The starting design was an antibody Fv with no well-defined predicted position on its target, a DUF6894 family protein from an unclassified Rhizobium. All structures and binding effects described here were computed, not measured in a laboratory.

Target sequence: MLFFFNVRSDESFDADDEGIDLPSLEAARREATKSAREMVAELILYDQRIDGMQFEITDEKGNVLSTVPFRDVIKFD

Starting Fv: VH: QVQLQESGPGLVAPSQSLSITCTVSGFRLHMYFINWVRQPPGKGLEWLGMILPLGTTIYNSALKSRLSISKDNSKSQVFLKMNSLHTDDTARYYCARQQLLAFLYWGQGTTVTVSS VL: DIVLTQSPASLSASVGETVTITCRASGNAGGYVAWYQQKQGKSPQLLVYYASNLADGVPSRFSGSGSGTQYSLKINSLQPDDFGSYYCQHIPGTPTFGGGTKLEIK

This is the structural model for those sequences.
Amino acid sequence: MLFFFNVRSDESFDADDEGIDLPSLEAARREATKSAREMVAELILYDQRIDGMQFEITDEKGNVLSTVPFRDVIKFD
Amino acid sequence: QVQLQESGPGLVAPSQSLSITCTVSGFRLHMYFINWVRQPPGKGLEWLGMILPLGTTIYNSALKSRLSISKDNSKSQVFLKMNSLHTDDTARYYCARQQLLAFLYWGQGTTVTVSS
Amino acid sequence: DIVLTQSPASLSASVGETVTITCRASGNAGGYVAWYQQKQGKSPQLLVYYASNLADGVPSRFSGSGSGTQYSLKINSLQPDDFGSYYCQHIPGTPTFGGGTKLEIK
Repeated sequence: MLFFFNVRSDESFDADDEGIDLPSLEAARREATKSAREMVAELILYDQRIDGMQFEITDEKGNVLSTVPFRDVIKFD
Repeated sequence: QVQLQESGPGLVAPSQSLSITCTVSGFRLHMYFINWVRQPPGKGLEWLGMILPLGTTIYNSALKSRLSISKDNSKSQVFLKMNSLHTDDTARYYCARQQLLAFLYWGQGTTVTVSS
Repeated sequence: DIVLTQSPASLSASVGETVTITCRASGNAGGYVAWYQQKQGKSPQLLVYYASNLADGVPSRFSGSGSGTQYSLKINSLQPDDFGSYYCQHIPGTPTFGGGTKLEIK
């Protein structure tokens, strides 16, 4: 199935208009989570804000199937 | 499969501009940092600049006045432009995807020769 | 910006030997040091990230270590395929590379 990984922040929205073919929404969520963790680590090191940033995982019609907030990929326990 | 491929002009005259395109596949540009690196013949690696997922750019301070990095997420392309070329800009130019606080995936590179 | 001083600039060794390449940072690099192998005419390939983590598919005879300003890449039991150039890199801030080490067969 083709999944689209849009990036939304407080100030901007960057649409994925190509998408990635993945076997399931669970696989798409794992990919988004992995990418968000790597991005957060690097954004922090470059003194960039992460407030409000999230992936929106959509289908071809733009229906939001799931969201992955960047702050939720950080483990605090 | 993750791939990056550079395409450039080959031979360019001094004082002219260089334009290189990095075409990517197997991933979406808006999810990753992309870096540009060059290597003069027989010499080491020199970082040129990067473009962040949301389009912010950071440049090597010594080259910043001559560099411009941009991208087109819909075409899966990143662009490097360097103005006011010198013969010292002769090098192999690479694009690389940053991951794990390292450059995990590299293109094959494209050689640019600056010669009169 | 952090400047990396890599040593030695060149090294000759025999198959089966153990070698160590060092990378000194001009300030605390915080463990954000990567190591790359580059064979003649090829693109660099990641070996180690975050000072000591091996990239996928890298043989266990490679190891990275270090902290603060001092970092090392160690290659146990050199194989013919290990000859080439090696670079250290610091990522955060302005990414910078060491000057390289050419590892040649003795």

Numbering runs sequentially along each chain, not by an antibody scheme.

Trial 1 made VH H30N in CDR-H1, where the histidine had no assignable contacts. The predicted effect was that binding got neither stronger nor weaker. The placement remained uncertain, and the starting Fv stayed the working design.

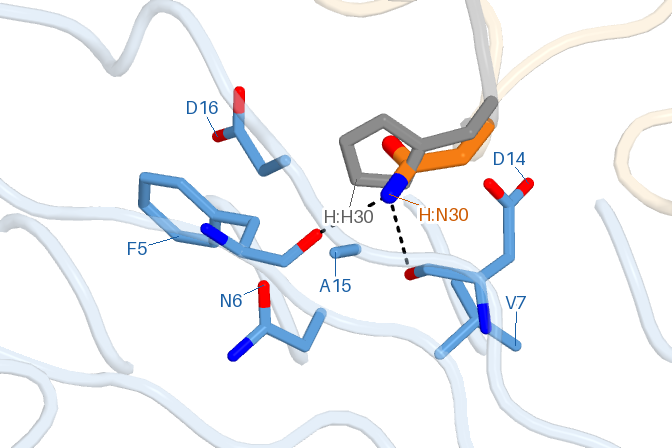
VH H30N is shown with the old side chain gray, the new one orange, and target F5, N6, V7, D14, A15 and D16 blue. Throughout, dashed lines are the polar contacts of just the one model drawn; some don't hold up in repeat predictions, and the text doesn't count them.

Trial 2 examined VH L52P+P53G in CDR-H2, again without known partners. Predicted binding was diminished. Shifting a proline and adding a glycine may have reshaped the loop, but there was no reliable pose to check.

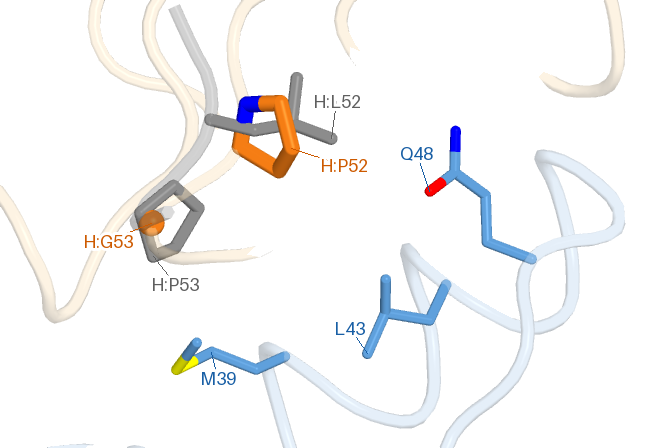
VH L52P+P53G is shown with target M39, L43 and Q48.

Trial 3 made VH P53T+L100V+L101P across CDR-H2 and CDR-H3 of the same unplaced Fv. With these included, the binder was expected to underperform the working design. No clear interface emerged to explain why.

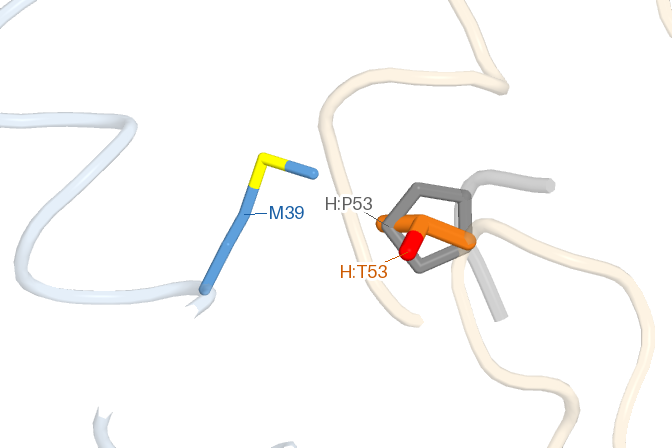
VH P53T is shown with target M39.

Trial 4 combined VH H30N+M31R+L101F with VL P92R in CDR-L3, none replacing a residue with established contacts. The predicted effect was stronger binding, and this became the working design.

The Fv now had a defined pose. VH F101 lay against the target helix at A41, E42 and L45, with a backbone hydrogen bond to E42. VH N30 met target V7 and D14 and hydrogen-bonded to the D14 backbone. VH R31 only grazed several target residues, including F5, D16 and S35, and VL R92 brushed target L45. The aromatic ring may have offered the helix a broader surface, but no single mutation could be credited.

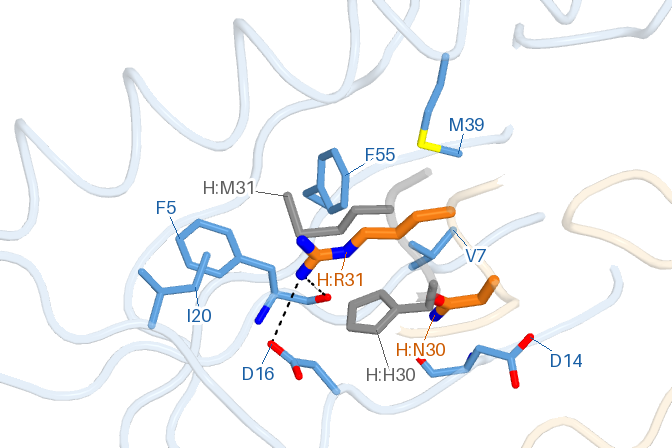
VH H30N+M31R is shown with target F5, V7, D14, D16, I20, M39 and F55.

Trial 5 made VH F33N+L52T. The CDR-H1 phenylalanine had rested against target E42, L43 and Y46, and the leucine against target L43 and Q48. Modelled binding was diminished, and the pose became uncertain. Small polar side chains probably covered this partly hydrophobic patch less well.

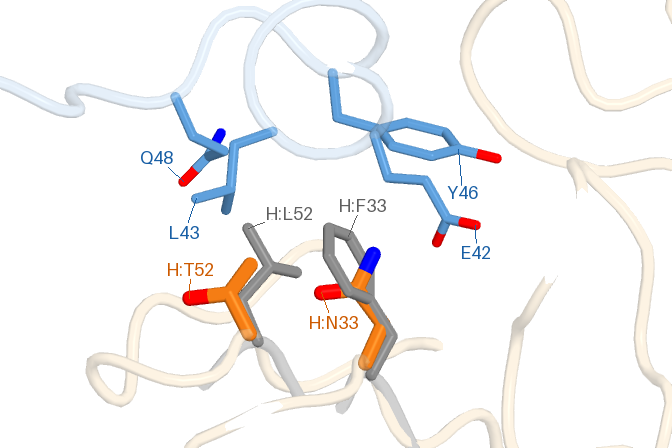
VH F33N+L52T is shown with target E42, L43, Y46 and Q48.

Trial 6 paired VH Q98Y with VL G93L. The CDR-H3 glutamine had packed against and hydrogen-bonded to target E42, while the CDR-L3 glycine's backbone bonded to target Y46. The variant was expected to fall far short of the working design. It had no dependable placement, perhaps because larger side chains crowded these polar contacts.

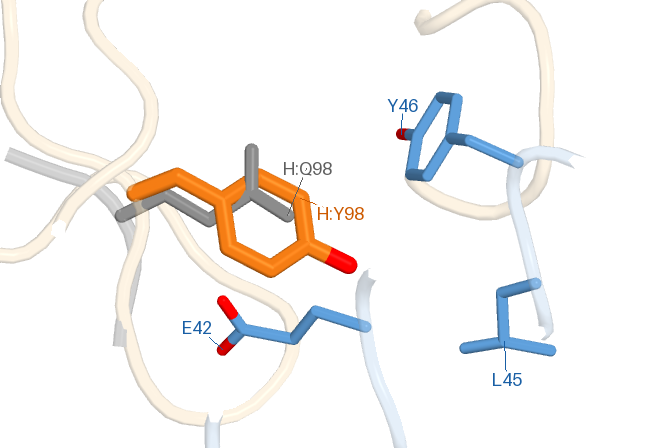
VH Q98Y is shown with target E42, L45 and Y46.

Trial 7 made VL I91D, at a CDR-L3 residue whose backbone hydrogen-bonded to target Y46. The computed effect was weaker binding, and the pose was no longer clear. Although aspartate retains the same backbone groups, its charge may have been costly to bury or may have disturbed the loop.

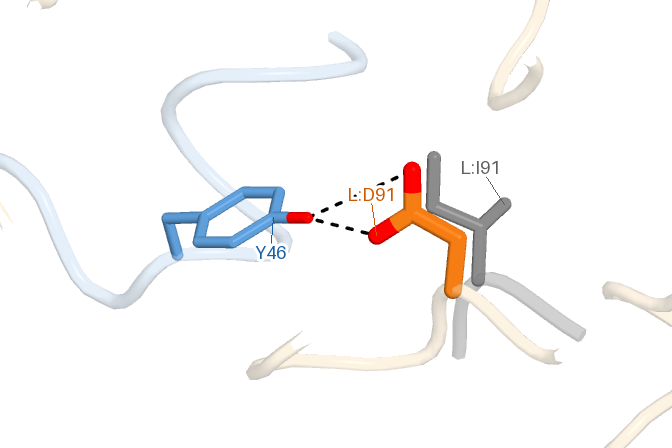
VL I91D is shown with target Y46.

Trial 8 examined VH F33I+L52T, replacing the pair that covered target E42, L43, Y46 and Q48. Predicted binding was essentially unaffected, so the working design stood. Both new residues kept their predecessors' partners. Hydrogen bonds formed from VH R31 to target S35 and from VH Q98 to target Y46, while VL G93 lost its bond and VH Q98 its packing on target E42. This variant differed from trial 5 only in having isoleucine for asparagine, suggesting that VH position 33 needed hydrophobicity more than a ring.

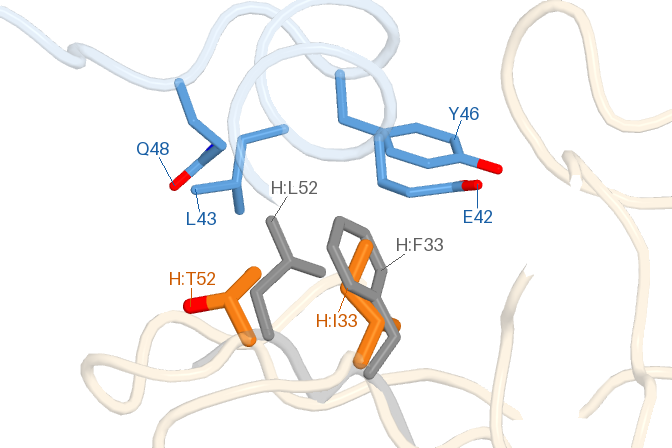
VH F33I+L52T is shown with target E42, L43, Y46 and Q48.

Trial 9 made VL A29V+G30D+G93N. The first two positions, in CDR-L1, had no consistent target contact, and the third had its backbone bond to target Y46. With these included, the binder was expected to outbind the working design, and it took over that role. VL V29 and D30 still lacked steady partners, and VL N93 only brushed target Y46. VH R31 gained packing on target S35, while VH Q98 lost its packing on target E42. These contacts did not readily explain the gain.

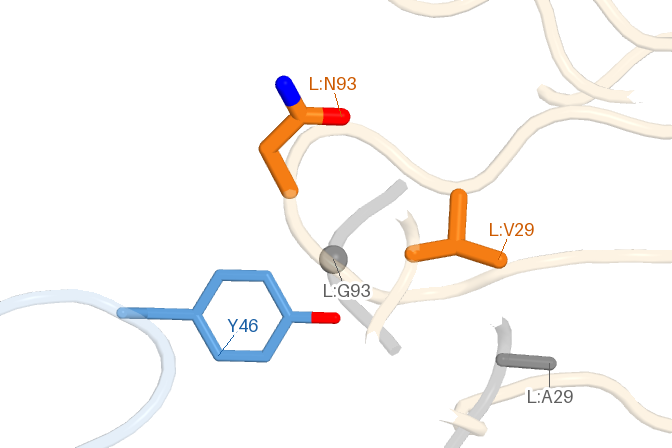
VL A29V+G93N is shown with target Y46.

Trial 10 made VH R28Y+F33D+L52I+I58P. The CDR-H1 arginine had formed salt bridges with target D16, D17 and E18. VH F33 had covered target E42, L43 and Y46, with VH L52 on target Q48 and VH I58 on target Y46. The predicted effect was much weaker binding, and no firm pose remained. Removing a positive charge from beside the acidic loop and placing a negative one near target E42 were both plausible causes.

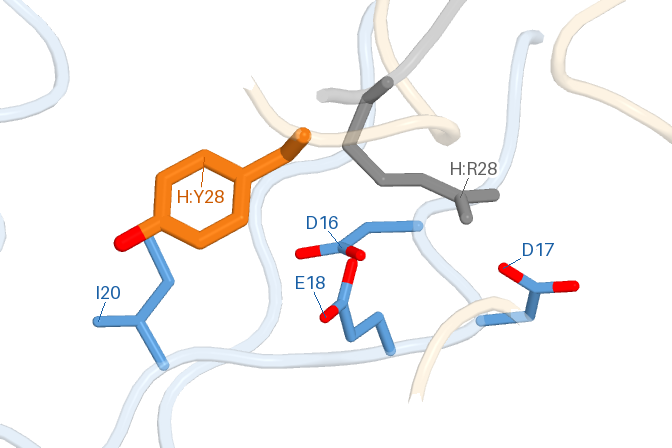
VH R28Y is shown with target D16, D17, E18 and I20.

Trial 11 examined VH T56I in CDR-H2, where threonine had scarcely reached target Q48. Predicted binding was enhanced, and the mutation was kept. Isoleucine packed against that glutamine, probably helped by its larger nonpolar surface. VH R28 also gained packing on target D16 and a hydrogen bond to the target G19 backbone, while VH N30 exchanged target V7 for A15.

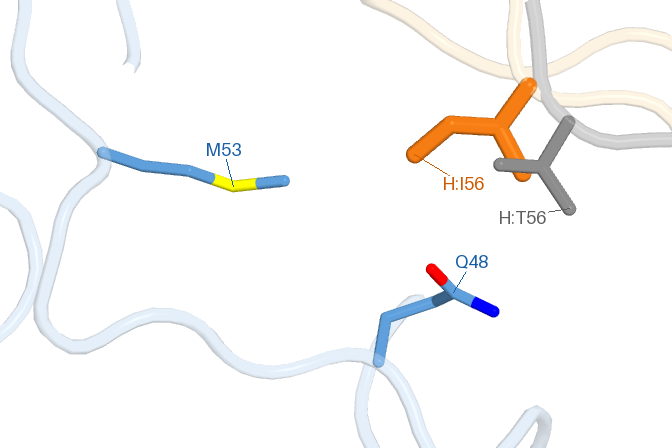
VH T56I is shown with target Q48 and M53.

Trial 12 made VH F101V. Phenylalanine had covered target A41, E42 and L45 and bonded to E42 through its backbone. With valine there, the binder was expected to trail the working design by a wide margin. Its placement became uncertain, suggesting that the short, branched side chain could not span the helix surface.

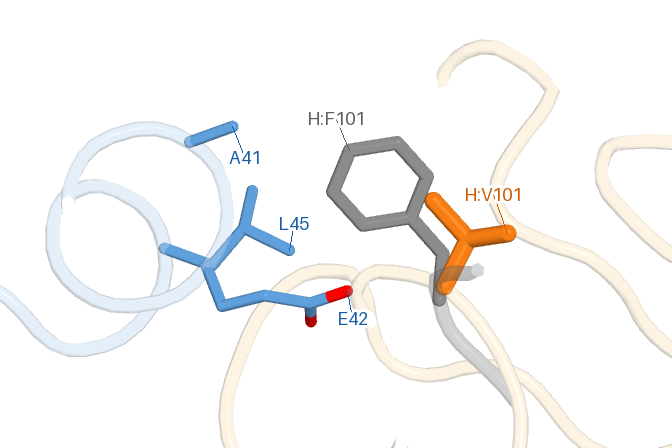
VH F101V is overlaid on the earlier design's pose with target A41, E42 and L45.

Trial 13 paired VH F33K with VL I91S. The phenylalanine had contacted target E42, L43 and Y46, and the isoleucine had leaned on target L45 while its backbone bonded to Y46. The modelled effect was far weaker binding, with no settled pose. Lysine could in principle pair with target E42, but lost hydrophobic packing at either position may have mattered more.

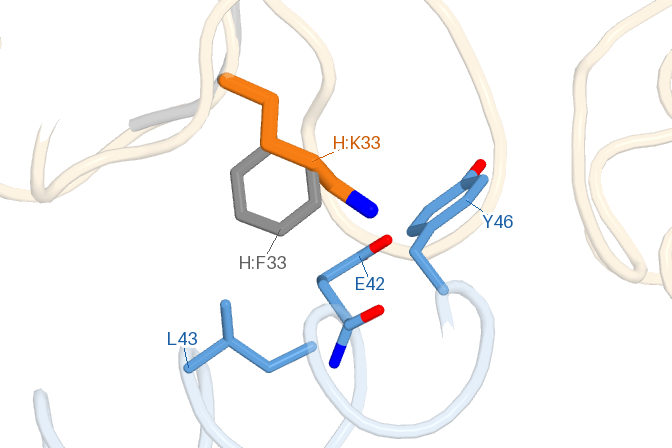
VH F33K is overlaid on the earlier design's pose with target E42, L43 and Y46.

Trial 14 examined VH R28H+L52M+P53Y+F101Y. The arginine had engaged target D16, E18, G19 and I20, the leucine target Q48, the proline target M39, and the phenylalanine target A41, E42 and L45. Computed binding was sharply diminished, and the Fv could not be placed reliably. Lost salt bridges or crowding by either tyrosine could have contributed, but the effects were not separable.

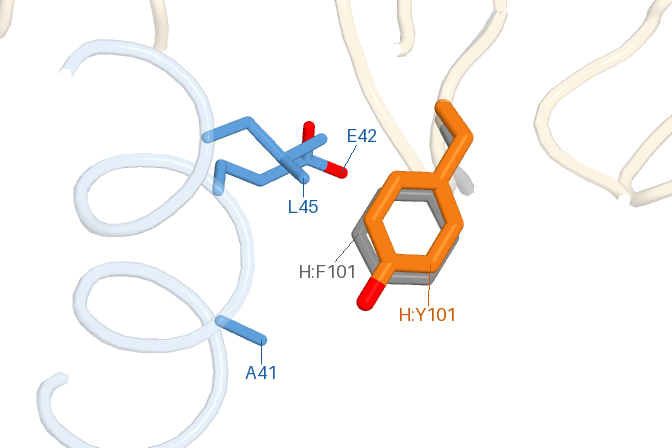
VH F101Y is overlaid on the earlier design's pose with target A41, E42 and L45.

Trial 15 paired VH L54E with VL Y32V. The CDR-H2 leucine had nestled among target V7, R8, S12, F13, D14 and M53, with a backbone bond to D14. The CDR-L1 tyrosine had rested on target L45. The variant was expected to greatly underperform the working design.

A pose survived, but VH E54 retained only target M53, and VL V32 hardly reached target L45. VH N30 and I56 lost packing too. A carboxylate probably suited this partly nonpolar site near target D14 poorly, though the smaller VL residue may also have contributed.

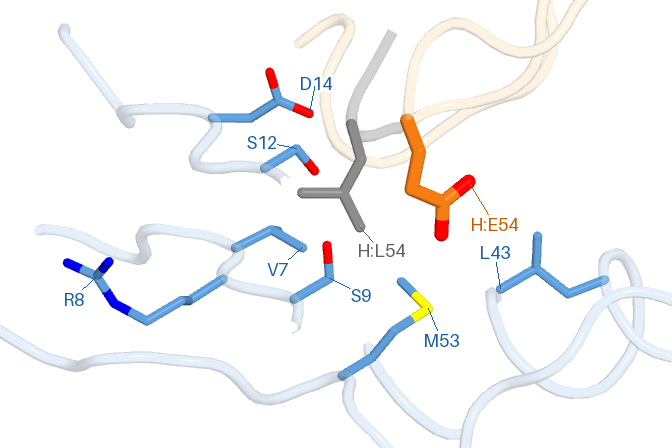
VH L54E is shown with target V7, R8, S9, S12, D14, L43 and M53.

Trial 16 paired VH F33L with VL P95Q. The phenylalanine had lain against target E42, L43 and Y46, while the CDR-L3 proline only skimmed Y46. The predicted effect was stronger binding, and both mutations were kept. VH L33 retained target E42 and Y46, VH L52 picked up target L43, and VL Q95 hydrogen-bonded to target Y46. VL N93 gained a backbone-to-backbone bond with target L45, although VH L54 lost packing on target D14. The benefit may have come from adding hydrogen bonds while preserving hydrophobic cover.

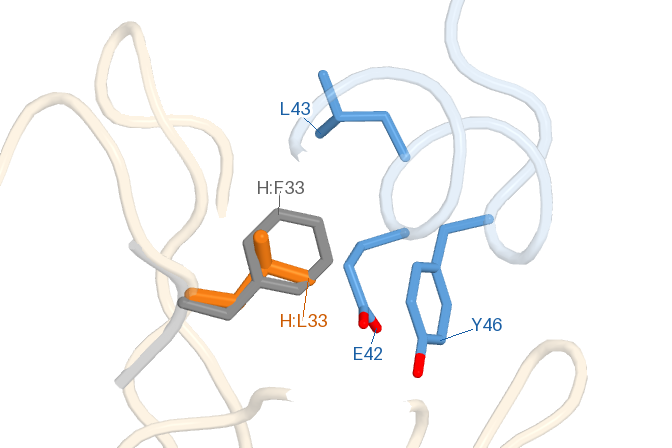
VH F33L is shown with target E42, L43 and Y46.

That design was the best overall, carrying VH H30N+M31R+F33L+T56I+L101F and VL A29V+G30D+P92R+G93N+P95Q. It had a confidently modelled interface and was predicted to bind far better than the start.

Final Fv: VH: QVQLQESGPGLVAPSQSLSITCTVSGFRLNRYLINWVRQPPGKGLEWLGMILPLGITIYNSALKSRLSISKDNSKSQVFLKMNSLHTDDTARYYCARQQLFAFLYWGQGTTVTVSS VL: DIVLTQSPASLSASVGETVTITCRASGNVDGYVAWYQQKQGKSPQLLVYYASNLADGVPSRFSGSGSGTQYSLKINSLQPDDFGSYYCQHIRNTQTFGGGTKLEIK

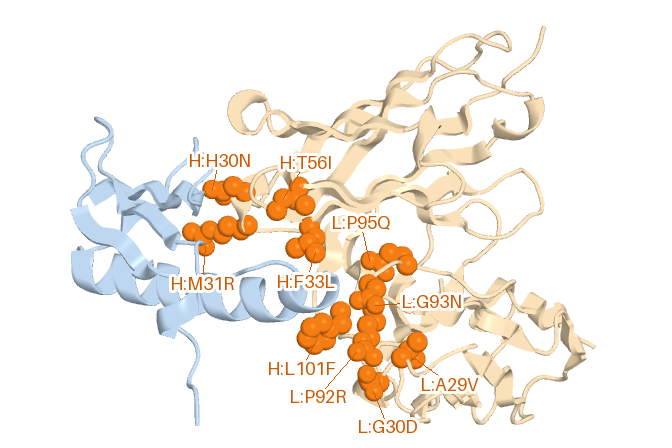
The final complex is shown with the target pale blue, the binder pale orange, and side chains that differ from the start as orange spheres.

Overall, the predictions favored hydrophobic cover over target A41 to Q48. That meant phenylalanine at VH 101, a nonpolar residue such as leucine at VH 33 and isoleucine at VH 56, supported by VH L52 and I58 and VL Y32. Hydrogen bonds accompanied this packing, from VH Q98 to target E42 and Y46, and from VL Q95 and the VL I91 backbone to target Y46. Around the target's acidic loop, the favored design had VH R28 paired with target D16, VH N30 bonding to the backbone, and VH L54 tucked beside target V7 and F13.

The clearest things to avoid were valine at VH 101 and aspartate at VL 91, each predicted to weaken binding alone. The predictions also disfavored polar or charged residues at VH 33, an acid at VH 54, loss of VH R28, and bulky replacements at VH 98 and VL 93, though these were seen only alongside other mutations.